User: The target is an Asn/Gln amidotransferase domain-containing protein from Sterolibacteriaceae.

Target sequence: MAYSIDSKVGELLDNAAPRAVIDNLMPELATNPQIGMARGMSLKMIAGFSGGKITKEMLAAVNDELQKL

Starting antibody Fv, numbered sequentially along each chain: VH: EVKLVESGEGLVKPGGSLKLSCAASGFISNSLALSWVRQTPEKRLDWVAYIFNLNNVLYYADTVKGRFTISRDNARNTLYLQMSSLKSEDTAMYYCTRIHILKDGGYIDVWGTGTTVTVSS VL: DIVMTQSQKFMSTSVGDRVSVTCKASQNINNNLAWYQQKSGQSPKVVIYSASNRYSGVPDRFTGSGSGTDFTLTISNVQSEDLAEYFCHQSDPARFTFGGGTKLEIK

A model of the two together, with the target as the first chain:
Amino acid sequence: MAYSIDSKVGELLDNAAPRAVIDNLMPELATNPQIGMARGMSLKMIAGFSGGKITKEMLAAVNDELQKL
Amino acid sequence: EVKLVESGEGLVKPGGSLKLSCAASGFISNSLALSWVRQTPEKRLDWVAYIFNLNNVLYYADTVKGRFTISRDNARNTLYLQMSSLKSEDTAMYYCTRIHILKDGGYIDVWGTGTTVTVSS
Amino acid sequence: DIVMTQSQKFMSTSVGDRVSVTCKASQNINNNLAWYQQKSGQSPKVVIYSASNRYSGVPDRFTGSGSGTDFTLTISNVQSEDLAEYFCHQSDPARFTFGGGTKLEIK
């Protein structure tokens, strides 16, 4: 199964390999108390609503690591 | 069923301030995104501001940035819009809204009843 | 910002007719478009989301179509209660923008 920033964040968090990428590069995401309501959003969509807290550079780095899986 | 009711209507002079409130019948802590949208006298709809609950991001339209502040009080189940340095261009009906978020987009699934702000000499 | 254009400000039609309201985006927004109905003295209400999905309770005579930059709201068998202003809204994140509205008059 291919993973990317277009994947639902729930899928990224529920599978060990992409979860490890998220925990390394976006360590606060999985522990956010509101993450359950956002599980259906793509990671790209979350970044779009982040007001710049998730930068283009962070998103690209995450995507590069997800594509190696 | 969520209902949104705004209050705080007013007539203010340019440069004045006003605070709008939005009371919700459902818990706003369960809403991932809330916003204010205004409708000008010419019926144009303008997005004003949103709050994204996941990381408490506040985001503003360029026309109100630095003058308006969106905030929420989960204990009172209320969304606020603090407006300052008001201009005649801010005259509008202000709606509190709930945004239903999809994987890659969203839409406004609940609109409040609206409250009128008039900025006039 | 993504500009949403509704080229017809005002449209007249008759009960029983078919009418189409158009909306054009200044760049590709995929299917991230919603349509809102606003009757006089009321708040807007969503009728279509994701370009073509009918919101719960909306009559099936309302149909949304299009993708990319060109979108259409079609009302078949127009009824007198469809007298309203119709707005499109792009829902790509960060900045929400609305079309200028199309006022539908029923004769």

Model: All structures and binding effects here come from computation, not measurement.

User: What do heavy-chain Ser31Arg and Val57Ser do?

Model: Together they are predicted to diminish binding sharply. In the parent, Ser31 grazes target Met37 and Val57 rests against target Ser50. The variant has no reliable pose, so its contacts are unknown. A bulky charge beside methionine or the loss of valine's packing could be responsible.

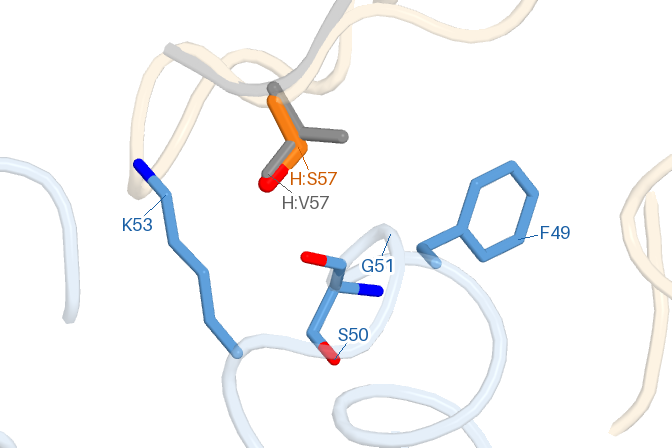
Heavy-chain Val57Ser overlaid on the parent's pose, with the old side chain gray, the new one orange, and target Phe49, Ser50, Gly51 and Lys53 blue. Only one of the repeated predictions is pictured each time, with dashes for its possible hydrogen bonds; only those that persist from model to model count as bonds in the text.

User: And heavy-chain Leu32Ala with light-chain Phe96Leu?

Model: Predicted binding is much weaker. Leu32 lies against target Met37, Ala38 and Met41, while Phe96 meets target Phe49. No dependable model of the new complex emerges, but both mutations shrink hydrophobic side chains, which probably leaves these surfaces less well covered.

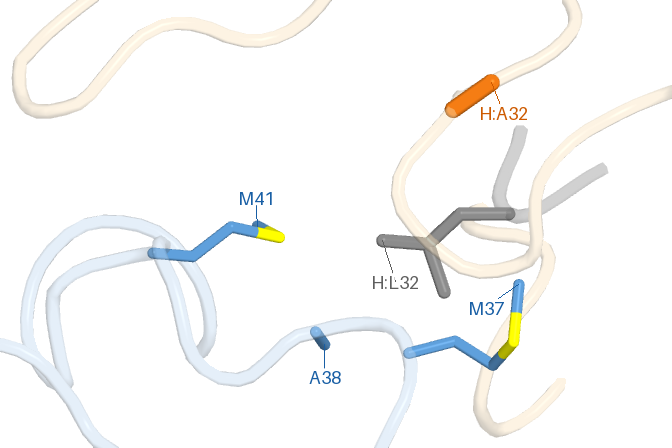
Heavy-chain Leu32Ala with target Met37, Ala38 and Met41.

User: How about heavy-chain Phe52Tyr and Leu102Phe?

Model: The predicted effect is negative. Phe52 sits against target Met41 and Phe49, and Leu102 brushes target Met41 and Met45. With the variant's pose uncertain, one can only infer that an added hydroxyl or a larger ring may fit poorly on this nonpolar patch.

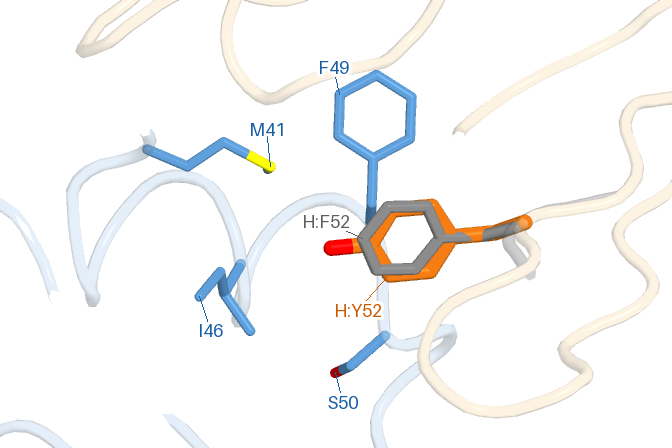
Heavy-chain Phe52Tyr with target Met41, Ile46, Phe49 and Ser50.

User: What happens with heavy-chain Leu54Asn and Asn55Trp?

Model: The modelled interaction gets weaker. Leu54 nestles among target Asn32, Gln34, Ile35, Ala38 and Ile46, and its backbone hydrogen-bonds to Asn32. Asn55 only skims target Asn32, Ser50 and Lys53. The variant cannot be placed reliably. A polar amide seems a poor substitute for leucine beside isoleucines, though tryptophan's share is unknown.

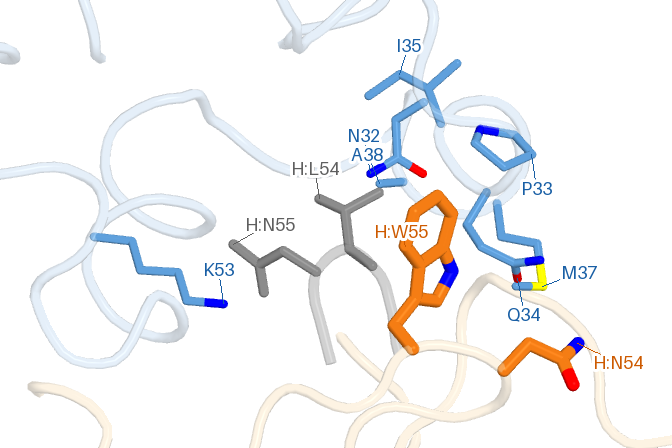
Heavy-chain Leu54Asn and Asn55Trp overlaid on the parent's pose, near target Asn32, Gln34, Ile35 and Lys53.

User: What about heavy-chain Lys103Glu with light-chain Pro93Trp?

Model: This pair is predicted to impair binding. Lys103 hydrogen-bonds to the backbone of target Asp6, lies against target Lys8 and Ser42, and bonds to Ser42 through its own backbone. Pro93 just reaches target Gly48. The new pose is unresolved, but glutamate cannot donate lysine's hydrogen bond and might be repelled by Asp6. The tryptophan may also contribute.

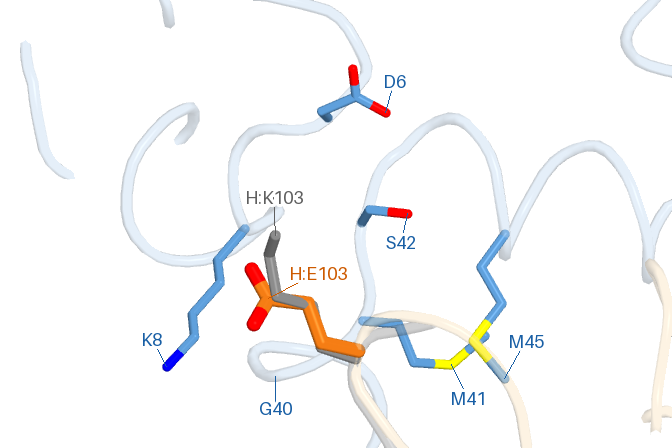
Heavy-chain Lys103Glu with target Asp6, Lys8 and Ser42.

User: And light-chain Pro93Leu alone?

Model: Predicted binding is far weaker, with no trustworthy pose. Proline's faint contact with target Gly48 does not explain such a loss. Its ring restricts the backbone, so it may hold the light-chain CDR3 loop in a useful shape.

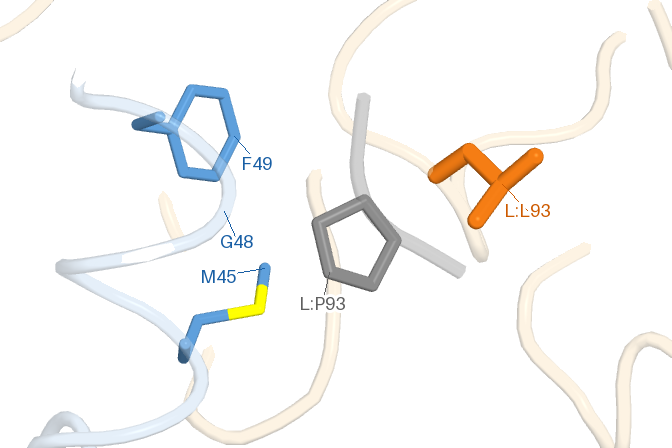
Light-chain Pro93Leu with target Met45, Gly48 and Phe49.

User: What do heavy-chain Leu32Phe and Leu102Met give?

Model: The modelled interaction weakens greatly. Leu32 normally covers target Met37, Ala38 and Met41, while Leu102 has only glancing contact with target Met41 and Met45. The replacements' contacts cannot be established. Variants with a smaller and a larger residue at 32 both fare badly, suggesting a snug fit for leucine, although each carries a second mutation.

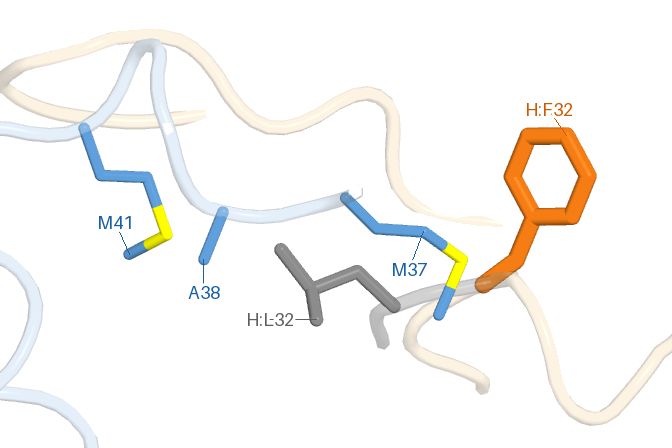
Heavy-chain Leu32Phe overlaid on the parent's pose, near target Met37, Ala38 and Met41.

User: How does heavy-chain Ser29Phe fare?

Model: It is predicted to impair binding severely. Ser29 lies at the fringe, lightly touching target Gln34 and Met37, and the variant has no reliable pose. The contacts offer little explanation, though a large ring might distort the loop that carries heavy-chain Leu32.

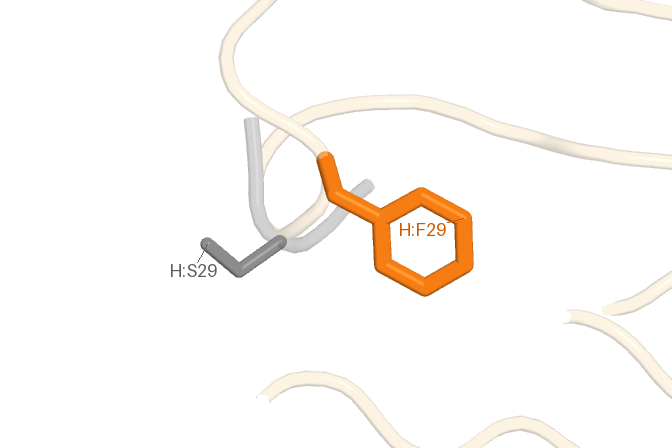
Heavy-chain Ser29Phe overlaid on the parent's pose, with no target residue near enough to draw.

User: What about heavy-chain Gly106Ala with light-chain Arg95Pro?

Model: The pair is predicted to boost binding, and this variant becomes the parent. Gly106 only grazes target Met45, whereas alanine's methyl group packs against target Phe49. Heavy-chain Tyr50 also gains a hydrogen bond to the Phe49 backbone, and heavy-chain Ile101 now reaches Met45. Neither arginine nor proline at light-chain 95 steadily contacts the target. Both mutations could stiffen their loops, and the credit cannot be divided.

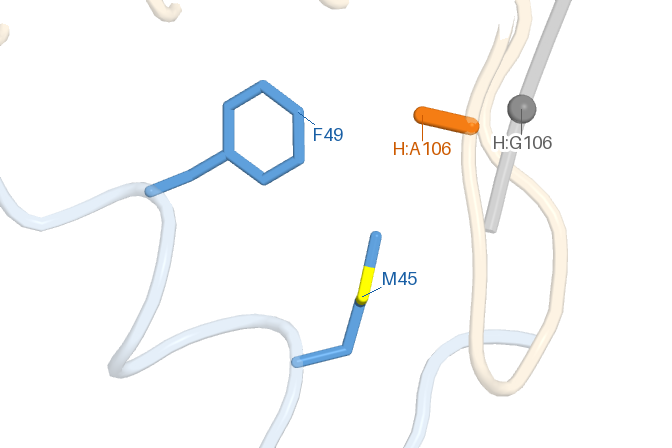
Heavy-chain Gly106Ala with target Met45 and Phe49.

User: And heavy-chain Ile101Phe?

Model: Predicted binding is stronger, so the mutation is carried forward. Phenylalanine touches the same target residues as isoleucine: Met41, Met45 and Phe49. The gain presumably comes from a better fit, since a broad aromatic face packs well against methionines and another ring.

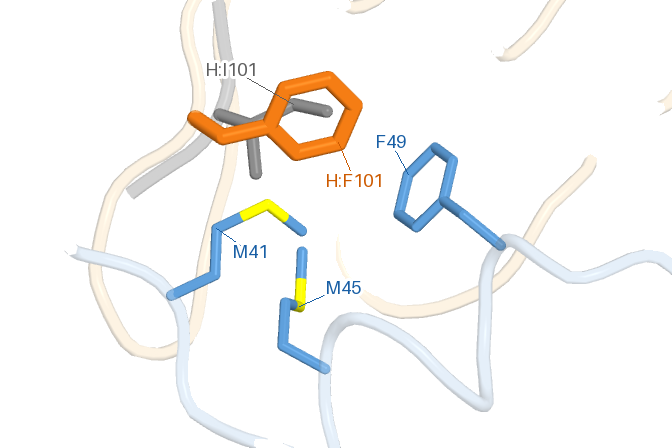
Heavy-chain Ile101Phe with target Met41, Met45 and Phe49.

User: What is the effect of heavy-chain Ser31Ile and Asn53Gly?

Model: Predicted binding is essentially unchanged, and the parent stays. Ser31 has no steady contact in this parent, while Ile31 forms a backbone hydrogen bond to target Gln34. Asn53 brushes Gln34, and glycine brushes both it and target Asn32. Meanwhile, heavy-chain Leu32 loses its packing on target Met37, and heavy-chain Phe101 loses target Met45. The gains and losses may cancel.

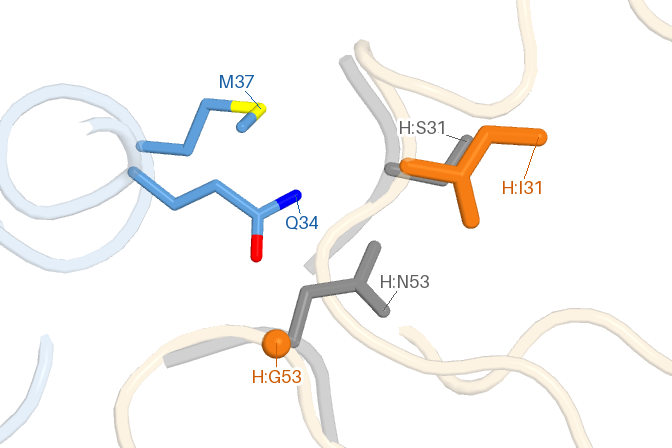
Heavy-chain Ser31Ile and Asn53Gly with target Gln34 and Met37.

User: What does heavy-chain Phe101Ala do?

Model: The predicted effect is strongly negative. Alanine still touches target Met41 and Phe49 but no longer reaches target Met45. Heavy-chain Leu32 picks up Met41, and heavy-chain Ala33 and Ile99 pick up Phe49, apparently without replacing the ring. Heavy-chain Asp104 loses its hydrogen bond to target Ser42, as does Lys103 its backbone-to-backbone one. This suggests that bulk at 101 also helps position the rest of the loop.

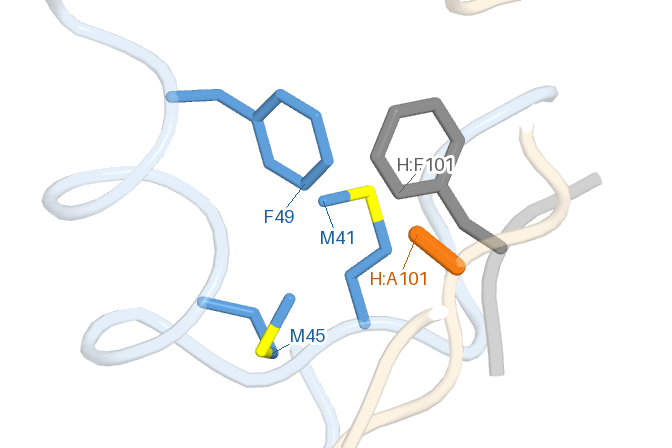
Heavy-chain Phe101Ala with target Met41, Met45 and Phe49.

User: And heavy-chain Ser29Thr with Phe101Trp?

Model: The modelled interaction gets much weaker. Tryptophan retains phenylalanine's partners, target Met41, Met45 and Phe49, while threonine gives up serine's light contact with target Gln34 and Met37. Those changes hardly account for the drop. Tryptophan may be too large, or position 29 may be sensitive, as Ser29Phe suggests.

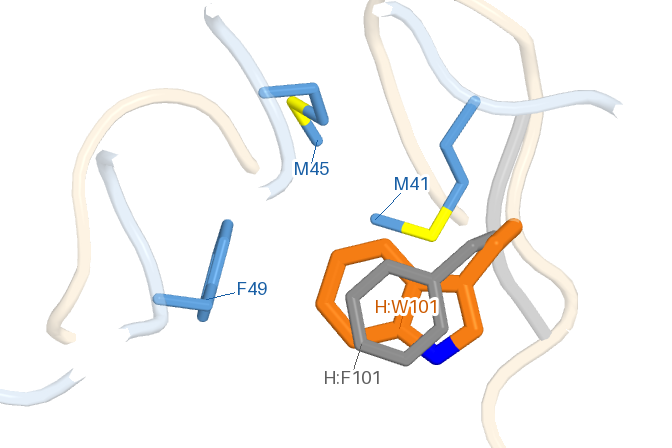
Heavy-chain Phe101Trp with target Met41, Met45 and Phe49.

User: How about heavy-chain Phe52Ile and Leu54Asn?

Model: They are predicted to diminish binding substantially, and no dependable pose is found. The variant removes the ring that meets target Met41 and Phe49, along with the leucine lodged beside target Ile35, Ala38 and Ile46. Both variants containing Leu54Asn lose ground, consistent with a hydrophobic preference there, though neither isolates it.

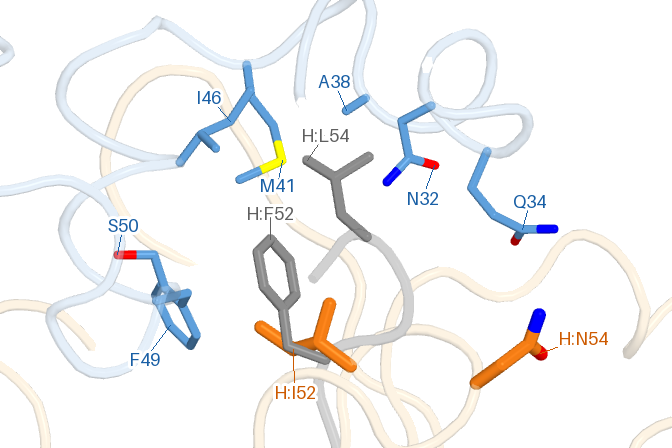
Heavy-chain Phe52Ile and Leu54Asn overlaid on the parent's pose, near target Asn32, Ala38, Met41, Ile46 and Phe49.

User: What about heavy-chain Ser31Ile with Asn55Phe?

Model: This combination is predicted to improve binding and becomes the parent. Asn55 offers only a backbone hydrogen bond to target Lys53. Phenylalanine keeps that bond and packs against target Leu29, Ile46, Ser50, Lys53 and Ile54, a largely hydrophobic patch. Ile31, replacing a serine with no steady contact, merely grazes target Met37. The contacts point to Phe55 as the likelier cause, but it is not tested alone. The earlier tryptophan at 55 comes paired with Leu54Asn, so it says little against a ring here.

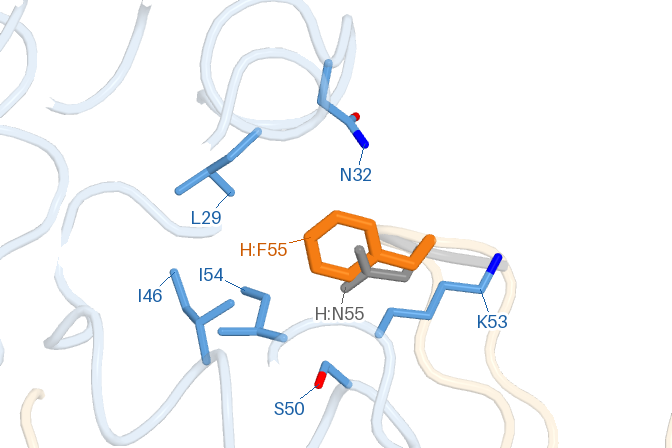
Heavy-chain Asn55Phe with target Leu29, Ile46, Ser50, Lys53 and Ile54.

User: Which design is best overall?

Model: The one combining heavy-chain Ser31Ile, Asn55Phe, Ile101Phe and Gly106Ala with light-chain Arg95Pro. Its predicted binding is far stronger than the starting design's, and its interface is modelled with confidence.

Final sequence: VH: EVKLVESGEGLVKPGGSLKLSCAASGFISNILALSWVRQTPEKRLDWVAYIFNLFNVLYYADTVKGRFTISRDNARNTLYLQMSSLKSEDTAMYYCTRIHFLKDGAYIDVWGTGTTVTVSS VL: DIVMTQSQKFMSTSVGDRVSVTCKASQNINNNLAWYQQKSGQSPKVVIYSASNRYSGVPDRFTGSGSGTDFTLTISNVQSEDLAEYFCHQSDPAPFTFGGGTKLEIK

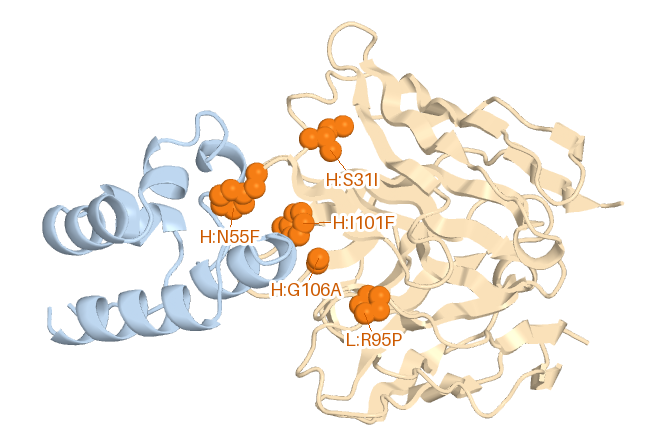
The final complex, with the target pale blue, the binder pale orange, and side chains that differ from the start as orange spheres.

User: What does this target want from a binder?

Model: The predictions favor well-fitted hydrophobic side chains on its helical surface. Target Phe49 is central, surrounded by the rings of heavy-chain Tyr50, Phe52 and Phe101 and light-chain Phe96. At heavy-chain 101, which also covers target Met41 and Met45, phenylalanine does best among the residues tried.

Nearby, they favor heavy-chain Leu32 against target Met37 and Ala38, Leu54 against target Ile35 and Ile46, Phe55 on the patch around target Leu29 and Ile54, and Val57 against target Ser50. Heavy-chain Lys103 and Asp104 supply hydrogen bonds to the target's Asp6 backbone and Ser42, although Asp104 sits close to the like charge of Asp6. Heavy-chain Ala106 and light-chain Pro95 are favored as a pair.

The clearest changes to avoid are shrinking heavy-chain 101 to alanine, putting a bulky ring at heavy-chain 29, and replacing light-chain Pro93. With less certainty, because the mutations come in pairs, the predictions also disfavor resizing heavy-chain Leu32, altering Phe52, making Leu54 polar and reversing the charge of Lys103.